How do you hold on to a surface made largely of rings and small nonpolar side chains, with a few charges scattered among them? That is the problem posed by this site on a DUF3598 family protein from the Terrabacteria group. It offers prolines, leucines, alanines and tyrosines, spread over helix and loop, along with an arginine, a lysine and an aspartate. A binder has to cover the greasy parts without leaving the polar groups short of partners.

Here is the target: MGQWQTVTGTIAEGYRVASGLTESSPYPQGALAMQLPHFLARGFDVRPYYLGTLNVAILHGRGSANAPHQFRMTQPEITLEQVAWTDAHAPETFSFSHCRLTWNGNMFDGWVYYPHPETKPMHFQQPDLIEVLMPKIDGIGYGDRVALSVLADEIQIAGSNTG

And here is our starting design, a helical minibinder of 78 residues: MIKKNIKFNIKELKKIYKEIKKLEKRVKKIIKKISKISPKQYENMSEEDKEKVDDLMYEAIELLAAVVELKEKIKELQ

Predicted starting complex, target first:
């Protein structure tokens, strides 16, 4: 009995993928590629999904400076705790919540992807970025307009505050 | 009966370690091949060629997930 909340956004490059840190790889999100096997082994079947997240920039910056970004993962369906996907640092916790992406009249089922930052600094950005795992969508690219539907009981997006 | 189970576990552990090494060797070859492709080169590939690269990476992901599962199985036998 989930209540779907739909927002409009655009496909954007994430700040991690735009850094150029993956210059020796065709996949700008190399960390995700290392994480996916661990998700799969934990019973989260990632094989239907593309090897990188799509970054959805939510349209909060359409001239309104009063609406700060309020993306909160409240009750995600899946949480994988203490995933030891690399020897380089401590295990991380990841949460996933069902979502739907609508693009060019087609609807795709996927997951919001949320690495728990614990003490991670928040990025202040003019478009809010939500990372989603989607099946490969032929022809989709940055700048494309999309609708993103999430479950209101699992995720809250700015302007949907329970005020 | 206990000695038979211990001997079976040792034999199974040896098979598991050998399989892990085989899988990791294949993963290393795949990653080395993919690492020669820059993001710019990939972006300029045909959709058919992109699919071939993507398929290699999916293979690596499945192989690594199998390694993770095999390592968990080692813990159960020890």
């Amino acid at each position: 009995m989930g209540q779907w909340q739909t927002v409009t956004g655009t496909i954007a490059e994430g700040y991690r993928v735009a850094s150029g840190l993956t210059e020796s790889s065709p996949y700008p999100q190399g960390a995700l590629a290392m994480q996916l096997p661990h998700f799969l082994a934990r019973g989260f079947d990632v094989r239907p999904y593309y090897l990188g997240t799509l970054n959805v920039a939510i349209l909060h910056g359409r001239g309104s400076a009063n609406a700060p970004h309020q993306f909160r993962m409240t009750q995600p369906e899946i949480t994988l705790e203490q995933v030891a996907w690399t020897d380089a640092h401590a295990p991380e916790t990841f949460s996933f919540s069902h979502c739907r992406l609508t693009w060019n009249g087609n609807m795709f089922d996927g997951w919001v992807y949320y690495p728990h930052p614990e003490t991670k600094p928040m990025h202040f950005q003019q478009p809010d970025l939500i990372e989603v795992l989607m099946p490969k969508i032929d022809g989709i690219g940055y700048g494309d307009r999309v609708a993103l539907s999430v479950l209101a009981d699992e995720i809250q997006i700015a302007g949907s505050n329970t005020g | 009966m206990i000695k038979k189970n211990i001997k079976f576990n040792i034999k199974e552990l040896k098979k598991i370690y050998k399989e892990i090494k085989k899988l990791e060797k294949r993963v290393k070859k795949i990653i080395k091949k993919i690492s020669k492709i820059s993001p710019k080169q990939y972006e300029n590939m045909s959709e058919e060629d992109k699919e071939k690269v993507d398929d290699l990476m999916y293979e690596a992901i499945e192989l690594l997930a199998a390694v993770v599962e095999l390592k968990e199985k080692i813990k159960e036998l020890q």

Every structure and every effect on binding that you will hear about comes from a prediction model, with no laboratory measurement behind it.

At the start, the binder's third helix supplies most of the interface. Its M57 and Y58 lie against the target's L51, while I61, L64 and A65 gather around the target's P37. The binder's D54 hydrogen-bonds to the target's Y27 and forms a salt bridge with K136. A script chooses the edits, which are always to the binder, and we compare each candidate with the parent, the best design up to that point.

We begin with I34D+L64S, which comes out behind in the prediction. In the parent, I34 on the first helix rests on the target's P26, and L64 on the third rests on P37. After the edits, the model cannot place the binder reliably. Both swap a greasy side chain for a small polar one beside a proline ring, so lost nonpolar contact is a plausible cause, though we cannot apportion it.

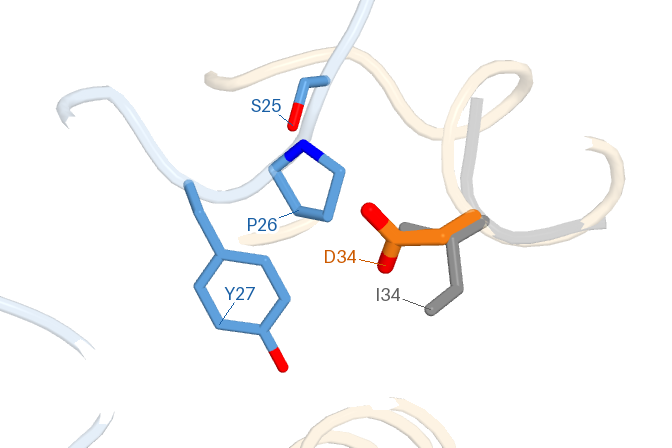
I34D near the target's S25, P26 and Y27, with the candidate laid onto the parent's pose; in all close-ups the old side chain is gray, the new one orange and the target blue. The close-ups each come from a single predicted structure, whose polar contacts are dashed; some don't hold up in repeat predictions, and the text doesn't count them.

E62V+A65V is expected to hurt. On the third helix, E62 lies along the target's R47, and A65 sits against P37 and L40. No dependable arrangement emerges with the valines. One removes a negative charge near an arginine, the other adds bulk where a methyl group sufficed, and valine favors a helix less than either residue it replaces. Any of these could matter.

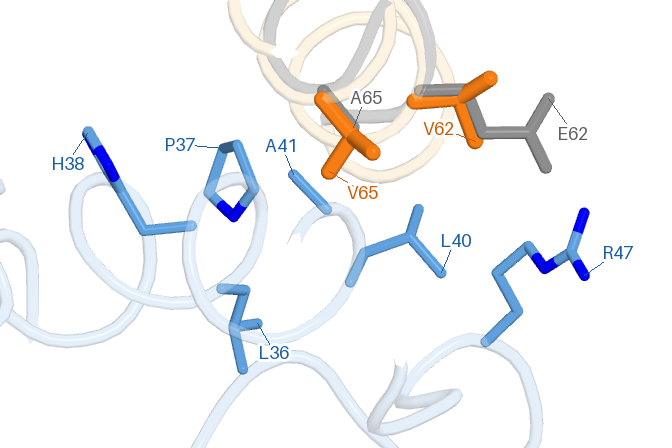
A65V and E62V, laid onto the parent's pose, with the target's L36, P37, H38, L40, A41 and R47.

E51K, on its own, is predicted to be deleterious. This third-helix glutamate has no consistent partner on the target, yet with lysine there the binder's placement becomes uncertain. The contacts don't explain it, although a charge reversal in the neighborhood of the target's K136 might be felt without touching.

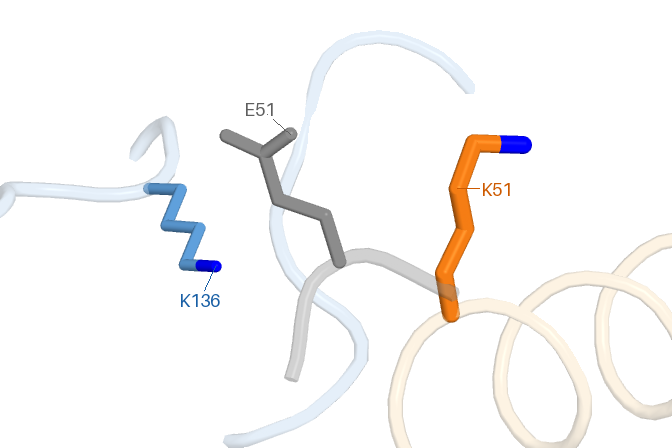
E51K and the target's K136.

Now Y58W, which comes out far ahead in the prediction. The tyrosine, midway along the third helix, touches the target's L51 and hydrogen-bonds to the backbone of Y49. Tryptophan gives up that bond, keeps L51, and spreads onto V46 and R47. Nearby, the binder's E62 gains a salt bridge with R47. I infer that covering this patch with a broad ring is worth more than the hydrogen bond. W58 is carried forward.

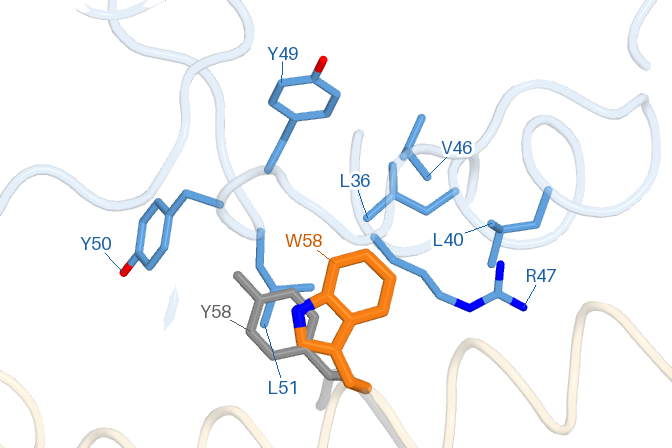
Y58W among the target's L36, L40, V46, R47, Y49, Y50 and L51.

P39L+M57R+E69D is expected to hurt a great deal. The parent's P39, in the second helix, meets the target's S25 and P26. On the third helix, M57 lies against Y27 and L51, and E69 against A41. The model finds no convincing complex for this candidate. Pushing a charged arginine into the methionine's nonpolar surroundings looks costly, but two other edits accompany it.

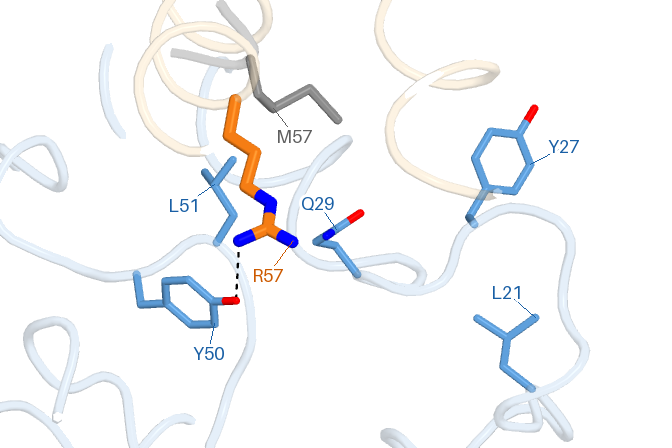
M57R with the target's L21, Y27, Q29, Y50 and L51.

With Y42F+I61L, the prediction falls far behind the parent. Y42, on the second helix, leans on the target's P26 and Y27, and I61 fits against L36 and P37. The edits look mild, removing a hydroxyl and moving a branch, yet the docking becomes unreliable. This candidate cannot tell us which is responsible.

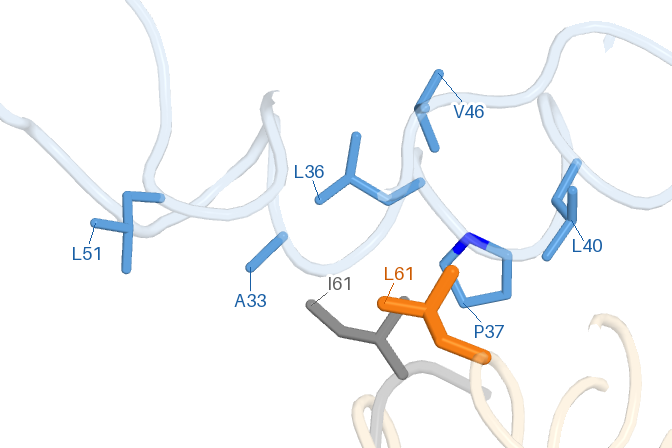
I61L surrounded by the target's A33, L36, P37, L40, V46 and L51.

E47D+V68E is predicted to be strongly deleterious. At the near end of the third helix, the parent's E47 forms a salt bridge with the target's K136 while sitting close to the like-charged D138. Toward the far end, V68 covers H38 and A41. The candidate has no trustworthy placement. A shorter acid may miss the lysine, and a glutamate may be a poor substitute for valine's compact nonpolar surface.

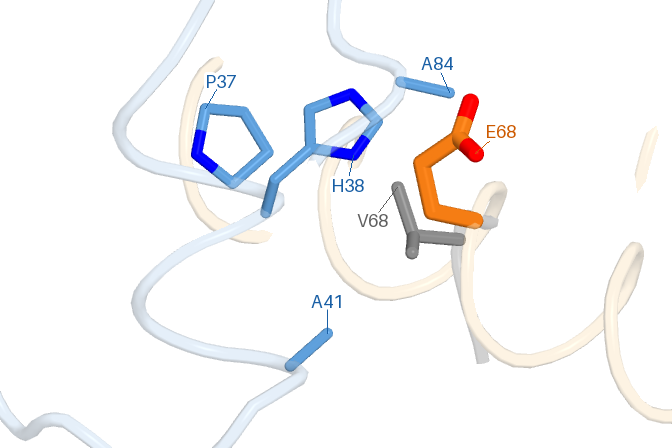
V68E, laid onto the parent's pose, beside the target's P37, H38, A41 and A84.

Next is S35N+W58S, and it comes out behind in the prediction. The binder adopts a different pose. Serine 58 only grazes the target's L51, where tryptophan covered V46, R47 and L51. Position 35, on the first helix, leaves T22, and its asparagine hydrogen-bonds to H38 and the backbone of A84, lies against W85 and T86, and pairs backbone to backbone with D87. Losing the big ring may be what lets the binder wander, and the new contacts evidently do not compensate.

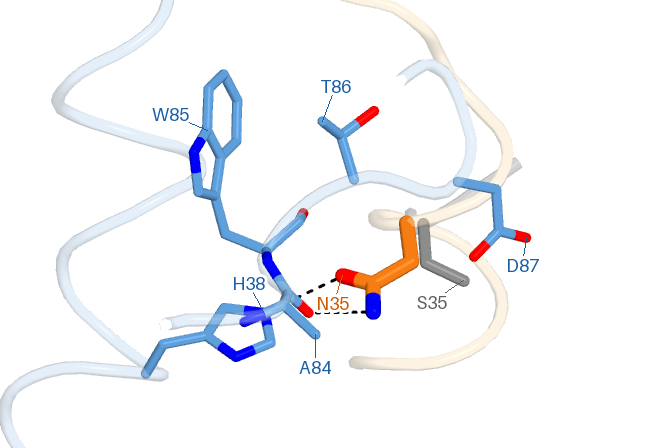
S35N with the target's H38, A84, W85, T86 and D87, the parent laid onto the candidate's pose.

D54E adds just one methylene group, and it is expected to hurt badly. The aspartate hydrogen-bonds to the target's Y27 and pairs with K136, whereas the glutamate keeps no regular contact. The pose shifts, and the binder's P39 loses S25, Y42 loses P26, and E47 loses its salt bridge. In this parent, the polar network seems to depend on the shorter reach.

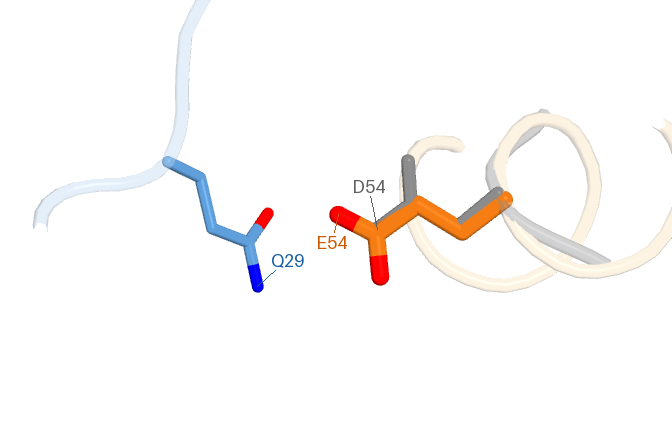
D54E and the target's Q29, with the parent laid onto the candidate's pose.

I37T+K50Q+D54M is predicted to be beneficial. The loop residue I37 only skims the target's S24, S25 and P26, and K50 on the third helix just brushes K136; neither replacement holds a lasting contact. Methionine 54 trades the aspartate's polar bonds for nonpolar contact with Y50 and L51. The pose shifts, Y42 moves from P26 to L21, and E47 loses its bridge to K136. The new packing may help, as may removing a positive charge beside the target's lysine, but we cannot separate them. All three edits pass into the parent.

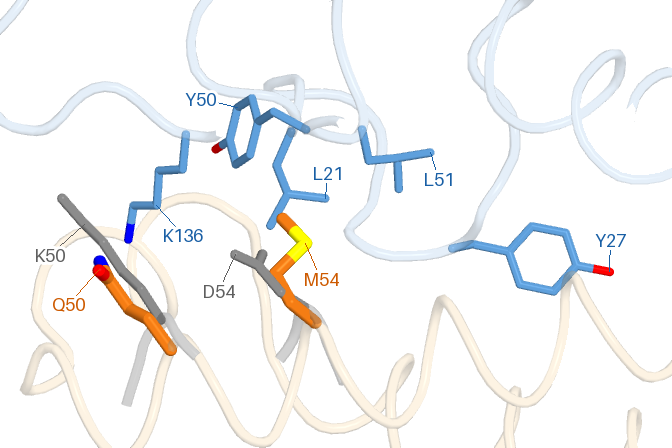
D54M and K50Q with the target's L21, Y27, Y50, L51 and K136.

L64K is expected to help. Both leucine and lysine lie against the target's P37, so the contacts offer no clear explanation. Perhaps lysine's carbon chain covers the proline while its charged tip stays in water, something the short serine we saw earlier could not do. We keep K64.

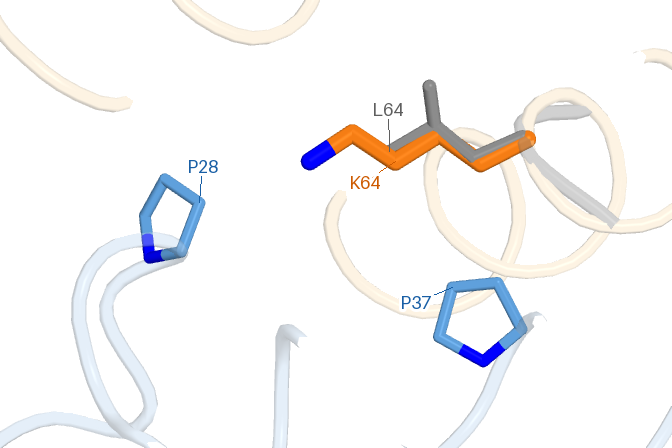
L64K beside the target's P28 and P37.

For I31L+T37L+K64H, the predicted effect is deleterious. In the current parent, I31 on the first helix touches the target's P28, and the backbone of T37 now hydrogen-bonds to Y27. Both contacts fade with the leucines, while histidine 64 still reaches P37. That suggests a looser hold on the target's loop, without clearing the histidine.

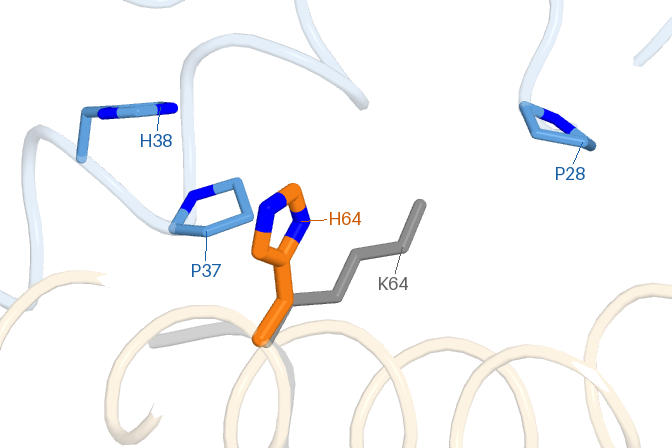
K64H with the target's P28, P37 and H38.

E43K+E47R+M57L comes out far behind in the prediction. E43, on the second helix, makes only glancing contact with the target's L21 and T22, and E47 sits near D138. M57 is nestled among P26, Y27, P28 and L51. You might expect an arginine to welcome D138, but the model cannot settle on a complex. The branched leucine may fit poorly where methionine bends, or the two charge reversals may be unwelcome near K136.

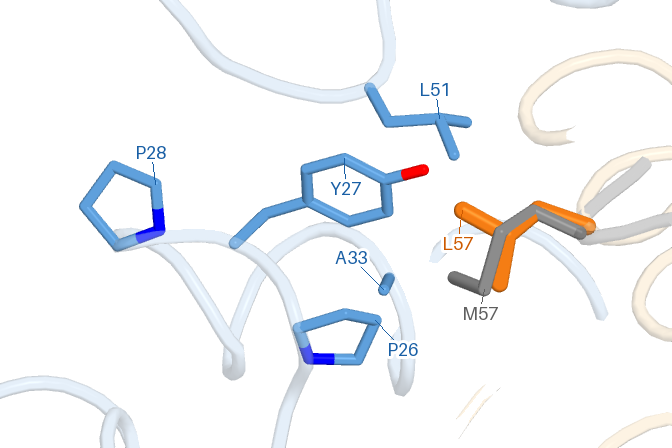
M57L among the target's P26, Y27, P28, A33 and L51.

T37R+M57Y+E62V is predicted to do substantial harm. It alters the loop residue whose backbone binds the target's Y27, puts a rigid ring in the methionine's niche, and removes the glutamate lying along R47. Again the binder's position is unresolved. Replacements of M57 and E62 keep appearing in losing candidates, but always with other edits, so the evidence is circumstantial.

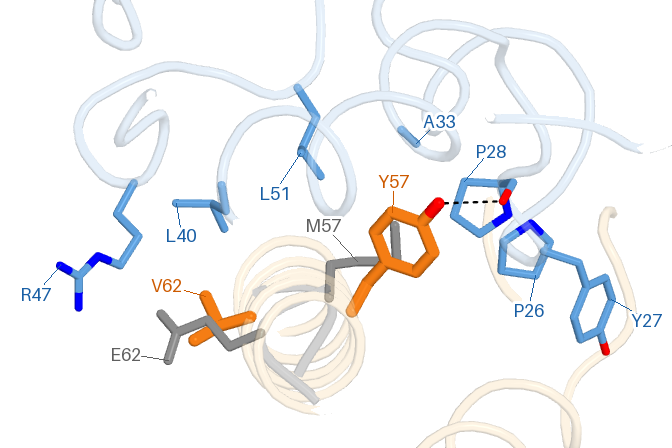
M57Y and E62V with the target's P26, Y27, P28, A33, L40, R47 and L51.

I31D+M54E comes out ahead in the prediction. Aspartate 31 still touches the target's P28. Glutamate 54 gives up methionine's contact with Y50, keeps L51, and lies along K136, forming a salt bridge. The binder's Y42 gains contact with Y27 and a hydrogen bond to Y50, and E47 comes against D138. Meanwhile M57 loses P28, W58 loses L36, and I61 loses L51. Both edits are carried forward.

Remember that glutamate 54 fared very poorly before. The surrounding sequence and pose have since changed, which may be why it now reaches the lysine, though I31D could share the credit.

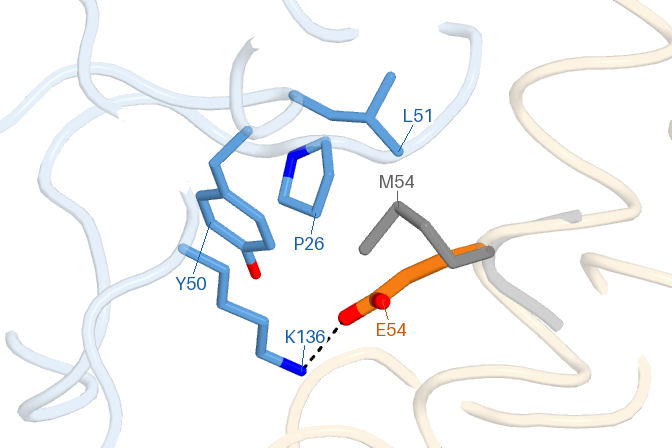
M54E with the target's P26, Y50, L51 and K136.

I61L, this time alone, is expected to hurt severely. Leucine touches the target's L36 and P37 just as isoleucine does, but the pose shifts. The binder's Y42 gains P26, A65 gains A41, and E62 bridges to R47, while D31 and I34 lose P28 and the backbone of S38 loses its hydrogen bond to Y27. I infer that isoleucine's shape sets how the helix sits, with consequences across the interface.

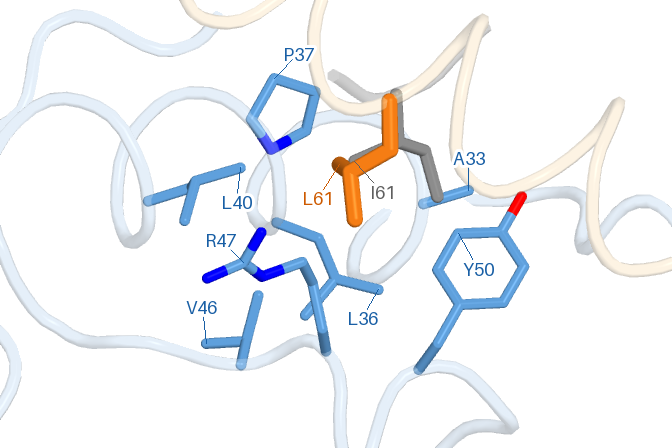
I61L with the target's A33, L36, P37, L40, V46, R47 and Y50.

The best design overall is therefore the one produced by I31D+M54E. Relative to the start it carries I31D+I37T+K50Q+D54E+Y58W+L64K, comes out far ahead in the prediction, and has a confidently modelled interface.

Its sequence is: MIKKNIKFNIKELKKIYKEIKKLEKRVKKIDKKISKTSPKQYENMSEEDQEKVEDLMWEAIELKAAVVELKEKIKELQ

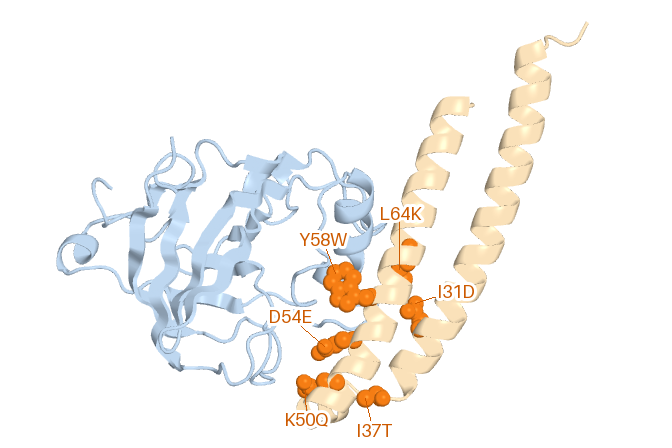
The whole final complex, with the target pale blue, the binder pale orange, and side chains that differ from the start as orange spheres.

So what does this target want from a binder? The predictions favor a nonpolar core on the third helix, with tryptophan at 58 over the target's V46, R47 and L51, and isoleucine at 61 against L36 and P37. At 64 they prefer lysine to leucine beside P37. Single edits support those choices. More tentatively, they favor a flexible methionine at 57, a small alanine at 65, valine at 68, and glutamate at 62 beside R47.

Around that core, the favored design holds the target's Y27 with I34, P39, Y42 and the backbone of residues 37 and 38. It meets K136 with a neutral glutamine at 50 and a glutamate at 54, an acid whose value depends on its setting. The predictions argue against leucine at 61 and lysine at 51 and, less directly, against shrinking 58 or putting charge at 57 or 68. Even a conservative swap deserves caution here, because one moved methyl group can reseat the modelled binder.